# Mutations in a nanobody directed against a sigma-70 region 4 domain protein

The target is an RNA polymerase sigma-70 region 4 domain-containing protein from Actinomycetes.

Target sequence: MAAAVPTPSAPFTGAYDAVALLGDLVASRAAPDRGDLHQRLTAALSWVDDLVPPLDPLVVTVADEFQGVYATAGDAVLASLLVRLALLPAQDVRCGIGRGEVRVIDASRTPALQDGSAWWAARAAIEEAERRAGSPATRGCRTWYLEGERGRGAAGAEAGGGGGGAGVSGAEAGQQPDGWPSASAIQALLVLRDELVSHLDDRPLRVLRGVMSDLTQTMVAEQEGITQSAVSQLISRGGLAAVKEAHAILRRPVPSA

Starting nanobody, numbered sequentially along the chain: DVQLVESGGGLVQAGGSLRLSCAASGFTFSSDYMYWGRQAPGKGREWVSGITSDGNRAAYASSVKGRFTISRDNAKNTLYLQMNNLKPEDTALYYCARYDRSTGKSWLSGIDHWGQGTQVTVSS

Modelled complex:
Amino acid sequence: MAAAVPTPSAPFTGAYDAVALLGDLVASRAAPDRGDLHQRLTAALSWVDDLVPPLDPLVVTVADEFQGVYATAGDAVLASLLVRLALLPAQDVRCGIGRGEVRVIDASRTPALQDGSAWWAARAAIEEAERRAGSPATRGCRTWYLEGERGRGAAGAEAGGGGGGAGVSGAEAGQQPDGWPSASAIQALLVLRDELVSHLDDRPLRVLRGVMSDLTQTMVAEQEGITQSAVSQLISRGGLAAVKEAHAILRRPVPSA
Amino acid sequence: DVQLVESGGGLVQAGGSLRLSCAASGFTFSSDYMYWGRQAPGKGREWVSGITSDGNRAAYASSVKGRFTISRDNAKNTLYLQMNNLKPEDTALYYCARYDRSTGKSWLSGIDHWGQGTQVTVSS
């Protein structure tokens, strides 16, 4: 810098391709002990941040809402499950996940004031998750994923505009073949995953929490006060290893072009 | 004291490449997110790219995605920015910045230290 002047205090501007996660508490209402609920939620979000490093940490925004930003859809999808596992059965959450452009408007705020198609997609997705949870076919739904437009330079802007079927799709876009899973593939996983989770009793739910946070079966057995063989049977009967494998597939690094 | 020292800037022709480095000291580099920002004369400050503490996740400004690659070497306490296919509009003072994740702020609003910068000039 000429003259080595002090750092300006003006907010940064800019936009980037990322994945926004919005969440709120299911059946959220004014509770007698909202301070305790806020502390439990904050602890859960911190635990998830340690397991799935975000671009923006998961933070409570108002009362029953939280948000974060991730580099990839696979990370955001895993984070959405981990938040639920940290709080269930006592408290459940609903999440909307949106891929698109994140635009920082005022970085001086906490959290930063942000806008962009990723946030609009995440908001639409949380509303869609709520709608699906009201339907008999998808009562277990707690999470949805949508894609918004990414930058004016995206080659697929016109390709996504007419008839992408299951919402917008990045597959025909061709802008950057990054190996990103299609929106419909992520949505199919979420339908099955959330339904599976909705049917788990408390112990299988705690076992899934251990599995998804990479505890060994021996460690899970010790925590539950049961044998490793019993843990193995719970995992097999509940299909819990398949949940872990599906997320691992979504999170695989994409080949460099 | 926290110090961030950028290097690797210079004059380059459009279409060329540069690699910037940021040497970090005075803090636990491997625990913090790092990012690159830039400021062209007469323009606002633009963030360019960011990287998580373990180096496994990165994000890029739309204007540079596909051309720039951020990386870090935690053993050497050094942050890098590989810039390919440079354009005249990439001309700016480039600086690295530290984000202390423990504050709970957004990575863009939680910047508490940044360097003096290294000049990149791209000629047409």

All structures of the complex are predictions, and the effects on binding are computed from their interfaces rather than measured.

## The CDR3 and CDR2 loops

The first design carries S109A, and its predicted affinity is higher than that of the starting nanobody. Serine at this CDR3 position lies against target A107 and forms a hydrogen bond with its backbone. Alanine gives up the bond but keeps the packing. Elsewhere, binder R45 gains a hydrogen bond to the backbone of target T7 and binder R57 meets target T72, while binder A59 loses contact with target L55. The hydroxyl appears dispensable, although the local contacts do not explain the gain. This design becomes the running best.

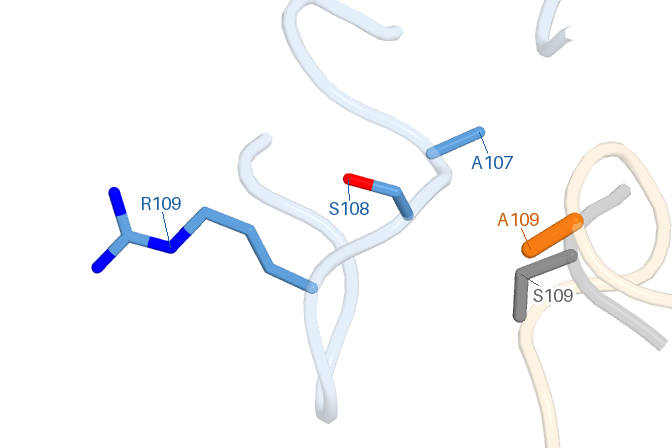
S109A beside target A107, S108 and R109, with the old side chain in gray, the new one in orange and target residues in blue. The close-ups each come from a single predicted structure, whose polar contacts are dashed; the text follows the consensus of the predictions, so the two can differ.

Adding T52I+W107M raises predicted affinity again. In CDR2, threonine 52 only grazes target L55, whereas the more hydrophobic isoleucine rests against target P53. In CDR3, methionine 107 keeps the tryptophan's contacts with target Y16 and L55 and its backbone hydrogen bond to target D56, but loses the hydrogen bond to Y16. Binder A59 regains target L55, while the bonds from binder R45 to target T7 and from binder S106 to target D56 disappear. A better nonpolar fit may outweigh these losses, but neither mutation can be credited separately. Both are carried forward.

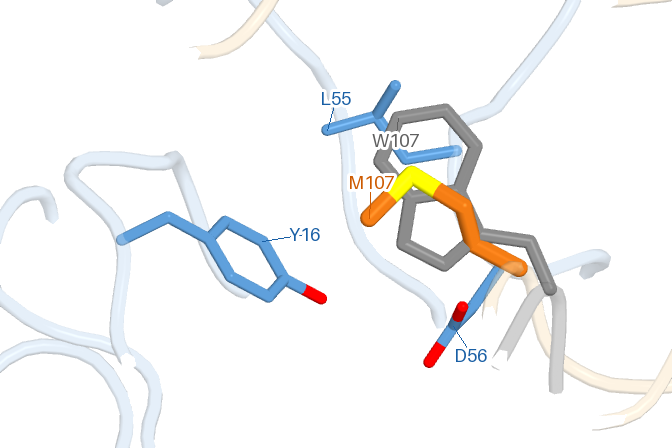
W107M with target Y16, L55 and D56.

With A58T, predicted affinity is higher still. Alanine and threonine at this CDR2 position both make only marginal contact with target A71, and the neighbouring binder R57 loses a hydrogen bond to the backbone of target R251. The contacts therefore offer no explanation, though the branched side chain might influence the shape of the loop. The running best now carries T52I+A58T+W107M+S109A.

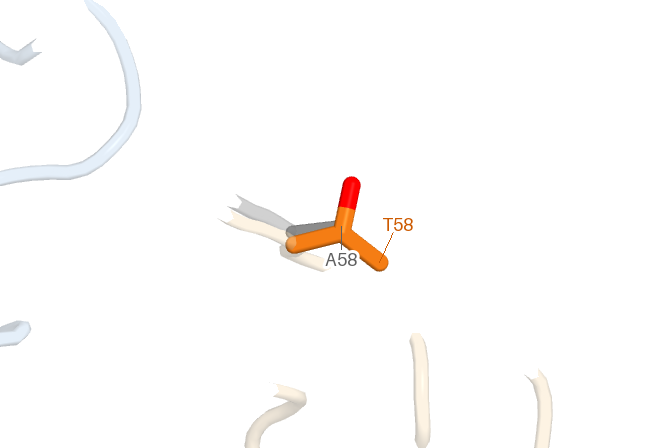
A58T, with no target residue near enough to be drawn.

## CDR3 positions 107 and 109 and the CDR2 salt bridge

M107F lowers predicted affinity relative to the running best. Phenylalanine preserves the contact with target L55 and the backbone hydrogen bond to target D56, but it no longer lies against target Y16. Framework residue K65 of the binder also stops packing against target D17. A rigid ring may be less able than flexible methionine to fit Y16 and L55 together, and the mutation is discarded.

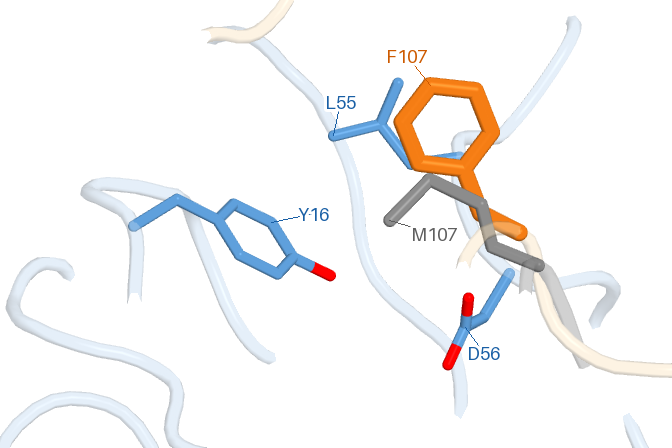
M107F with target Y16, L55 and D56.

For M107Y, predicted affinity is far lower. Tyrosine likewise keeps target L55 and D56 and loses Y16. Although binder S106 recovers its hydrogen bond to D56, binder S62 loses hydrogen bonds to target E101 and the backbone of target A15, and binder K65 again loses its packing with target D17. Accommodating the longer, polar-tipped ring seems to disturb framework contacts beyond the mutated site. Methionine stays.

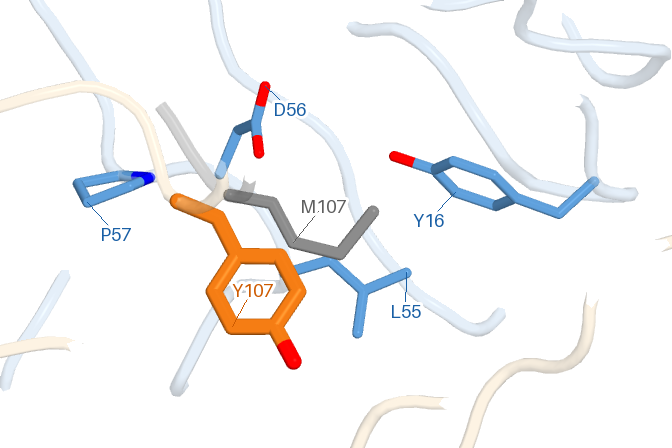
M107Y with target Y16, L55, D56 and P57.

The reversion A109S leaves predicted affinity essentially unchanged. Serine sits more closely against target A107 than alanine now does, but its original hydrogen bond does not return. Binder Y95 gains contact with target F12, while binder R101 loses a hydrogen bond to the backbone of target D49. The earlier advantage of alanine thus seems to depend on the surrounding sequence. The running best keeps A109.

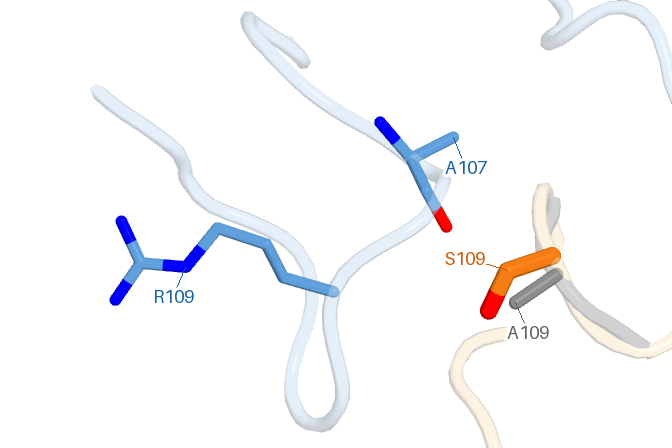
A109S beside target A107 and R109.

In the R57I design, predicted affinity is much lower. Arginine at this CDR2 position lies along target A71 and T72 and forms a salt bridge with target D75, despite the like charge of nearby target R251. With isoleucine, the nanobody cannot be placed reliably on the target, so no new contacts can be described. The reach and positive charge of arginine probably matter more than any repulsion from R251, and R57 is retained.

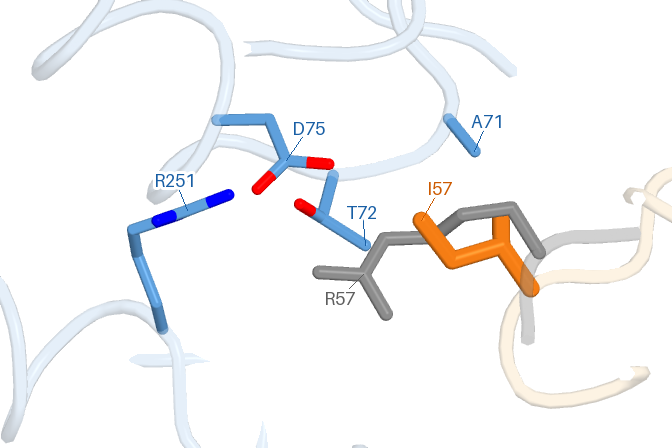
R57I with target A71, T72, D75 and R251.

M107H gives a lower predicted affinity than the running best. Histidine keeps methionine's contacts with target Y16, L55 and D56 and adds a hydrogen bond to Y16. Binder S106 also bonds to D56, and binder A109 settles against target A107. These gains do not account for the decline, which may reflect the cost of partly burying a polar ring. Methionine remains, having fared better than each ring substituted for it.

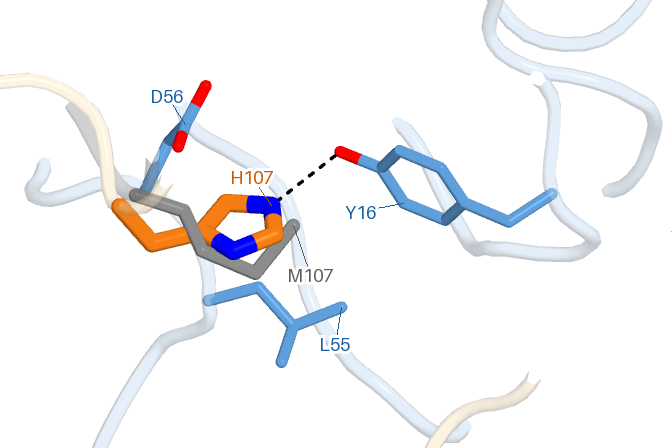
M107H with target Y16, L55 and D56.

Predicted affinity falls steeply with I52V+R57N. In the running best, binder I52 only brushes target P53 and L55, while R57 supplies the salt bridge to target D75. Both replacements are shorter, asparagine is uncharged, and no dependable binding arrangement emerges. The resemblance to R57I points to the loss of arginine as the likelier cause, although valine may contribute. Neither mutation is kept.

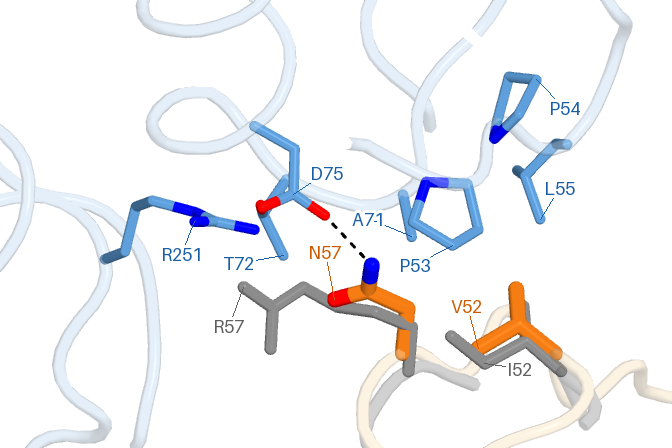
I52V+R57N with target P53, P54, L55, A71, T72, D75 and R251.

## CDR3 beside target P57, F12 and A107

The G104V design has a far lower predicted affinity. Binder G104 makes only glancing contact with target P57 and V59, yet with valine the placement of the nanobody becomes uncertain. Lost contacts can hardly explain so large an effect. Valine branches next to the backbone and may restrict a loop conformation that glycine allows. The running best is unchanged.

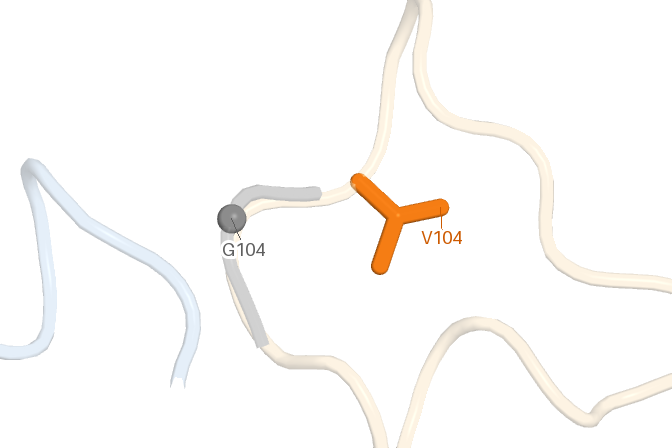
G104V, with the old binder laid onto the new pose and no target residue near enough to be drawn.

I111F also lowers predicted affinity sharply. Both isoleucine and phenylalanine lie against target F12, but with the larger ring the nanobody shifts on the target. Hydrogen bonds from binder S62 to target E101 and from binder R101 to the backbone of target D49 are lost, as is the packing of binder K65 against target D17. New contacts from binder S106 and A109 to target D56 and A107, respectively, apparently do not compensate. Extra bulk here seems to put other parts of the interface out of register, and the mutation is dropped.

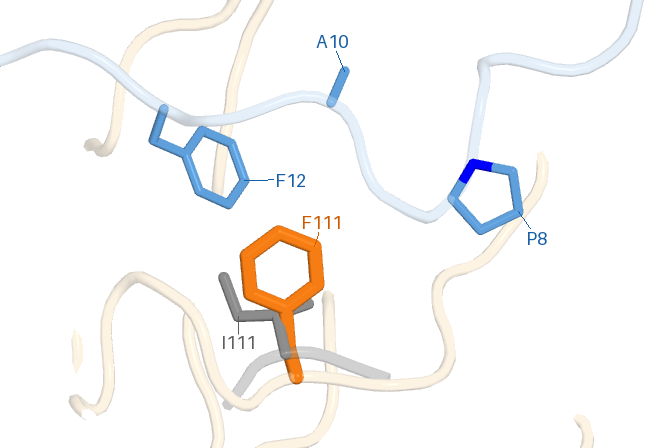
I111F with target P8, A10 and F12.

With I111R, predicted affinity is lower than in the running best. Arginine leaves target F12 and only skims target S9 and S108. Binder Y35 and L108 gain contacts with target F12 and Y16, respectively, but binder M107 loses its packing against target Y16 and L55, and binder R101 loses its bond to target D49. A long, charged side chain is plausibly a poor substitute for a compact hydrophobic one at this site. Isoleucine is retained.

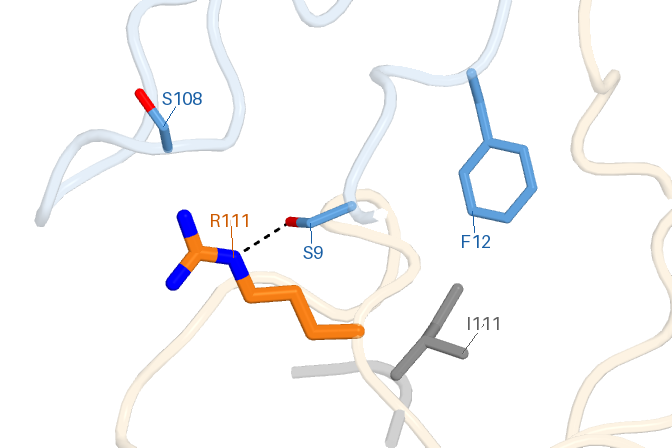
I111R with target S9, F12 and S108.

The pair S106G+A109Y yields a lower predicted affinity. Alanine 109 scarcely reaches target A107, whereas tyrosine spreads across target V104, A107 and A112. At binder position 106, serine and glycine both make only light contacts around target D56 and P57. Binder R57 also regains its hydrogen bond to the backbone of target R251. The added contacts leave the decline unexplained: glycine may loosen the loop or tyrosine may crowd it, and the two effects cannot be separated. Both mutations are set aside.

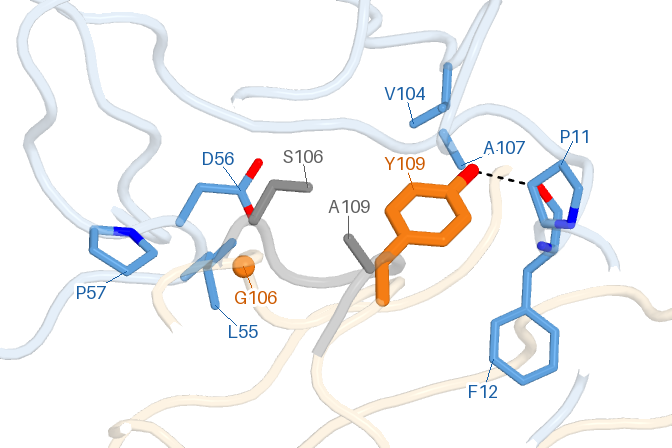
S106G+A109Y with target P11, F12, L55, D56, P57, V104 and A107.

G104M leaves predicted affinity about the same. Methionine rests against target P57, which glycine only grazes. Binder Y95 and A109 gain packing with target F12 and A107, respectively, while binder K65 loses its packing with target D17. Since a long, unbranched side chain is tolerated, the result with valine more likely reflects branching than size. Glycine stays in the running best.

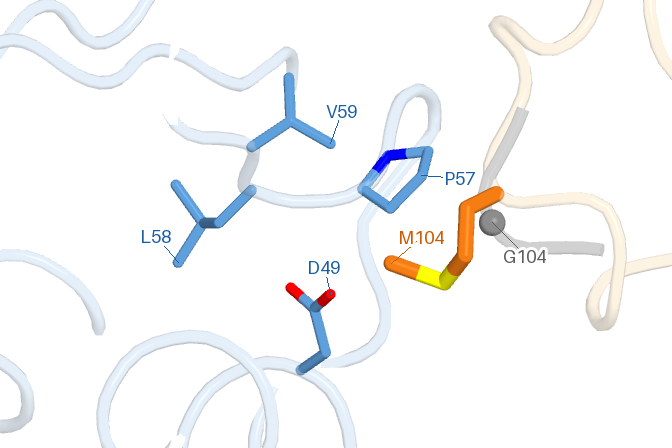
G104M with target D49, P57, L58 and V59.

## The interface as a whole

The best design overall carries T52I+A58T+W107M+S109A. Its predicted affinity is far higher than that of the starting nanobody, and its interface is modelled with moderate confidence.

Final sequence: DVQLVESGGGLVQAGGSLRLSCAASGFTFSSDYMYWGRQAPGKGREWVSGIISDGNRTAYASSVKGRFTISRDNAKNTLYLQMNNLKPEDTALYYCARYDRSTGKSMLAGIDHWGQGTQVTVSS

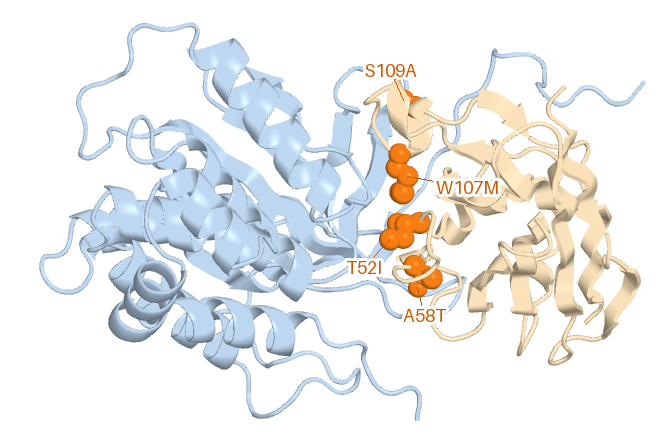
The final complex, with the target in pale blue, the binder in pale orange and the side chains that differ from the start as orange spheres.

The predictions favor a binder that covers target F12, Y16 and L55 with well-fitted nonpolar side chains, here W47, A59, M107, L108 and I111. Polar contacts surround this core. Binder R57 and K65 form salt bridges with target D75 and D17, and binder Y33, R45, S62 and R101 form hydrogen bonds with the target backbone at P54, T13, A15 and D49, respectively. Of these polar residues, only R57 is tested by mutation.

The clearest predicted preferences in the binder are for a long, positively charged arginine at 57, a flexible, nonpolar methionine at 107 and a compact, aliphatic isoleucine at 111. Threonine is favored at 58 for reasons the contacts do not reveal, and isoleucine at 52 is supported only in combination with M107. Position 109 accepts alanine or serine, and position 104 glycine or methionine.

The predictions argue against shorter, uncharged residues at 57, rings at 107, phenylalanine or arginine at 111, valine at 104, and glycine at 106 paired with tyrosine at 109. Extra hydrogen bonds or broader local packing do not by themselves raise predicted affinity, which appears to depend more on keeping the nonpolar core and the surrounding polar contacts in place together.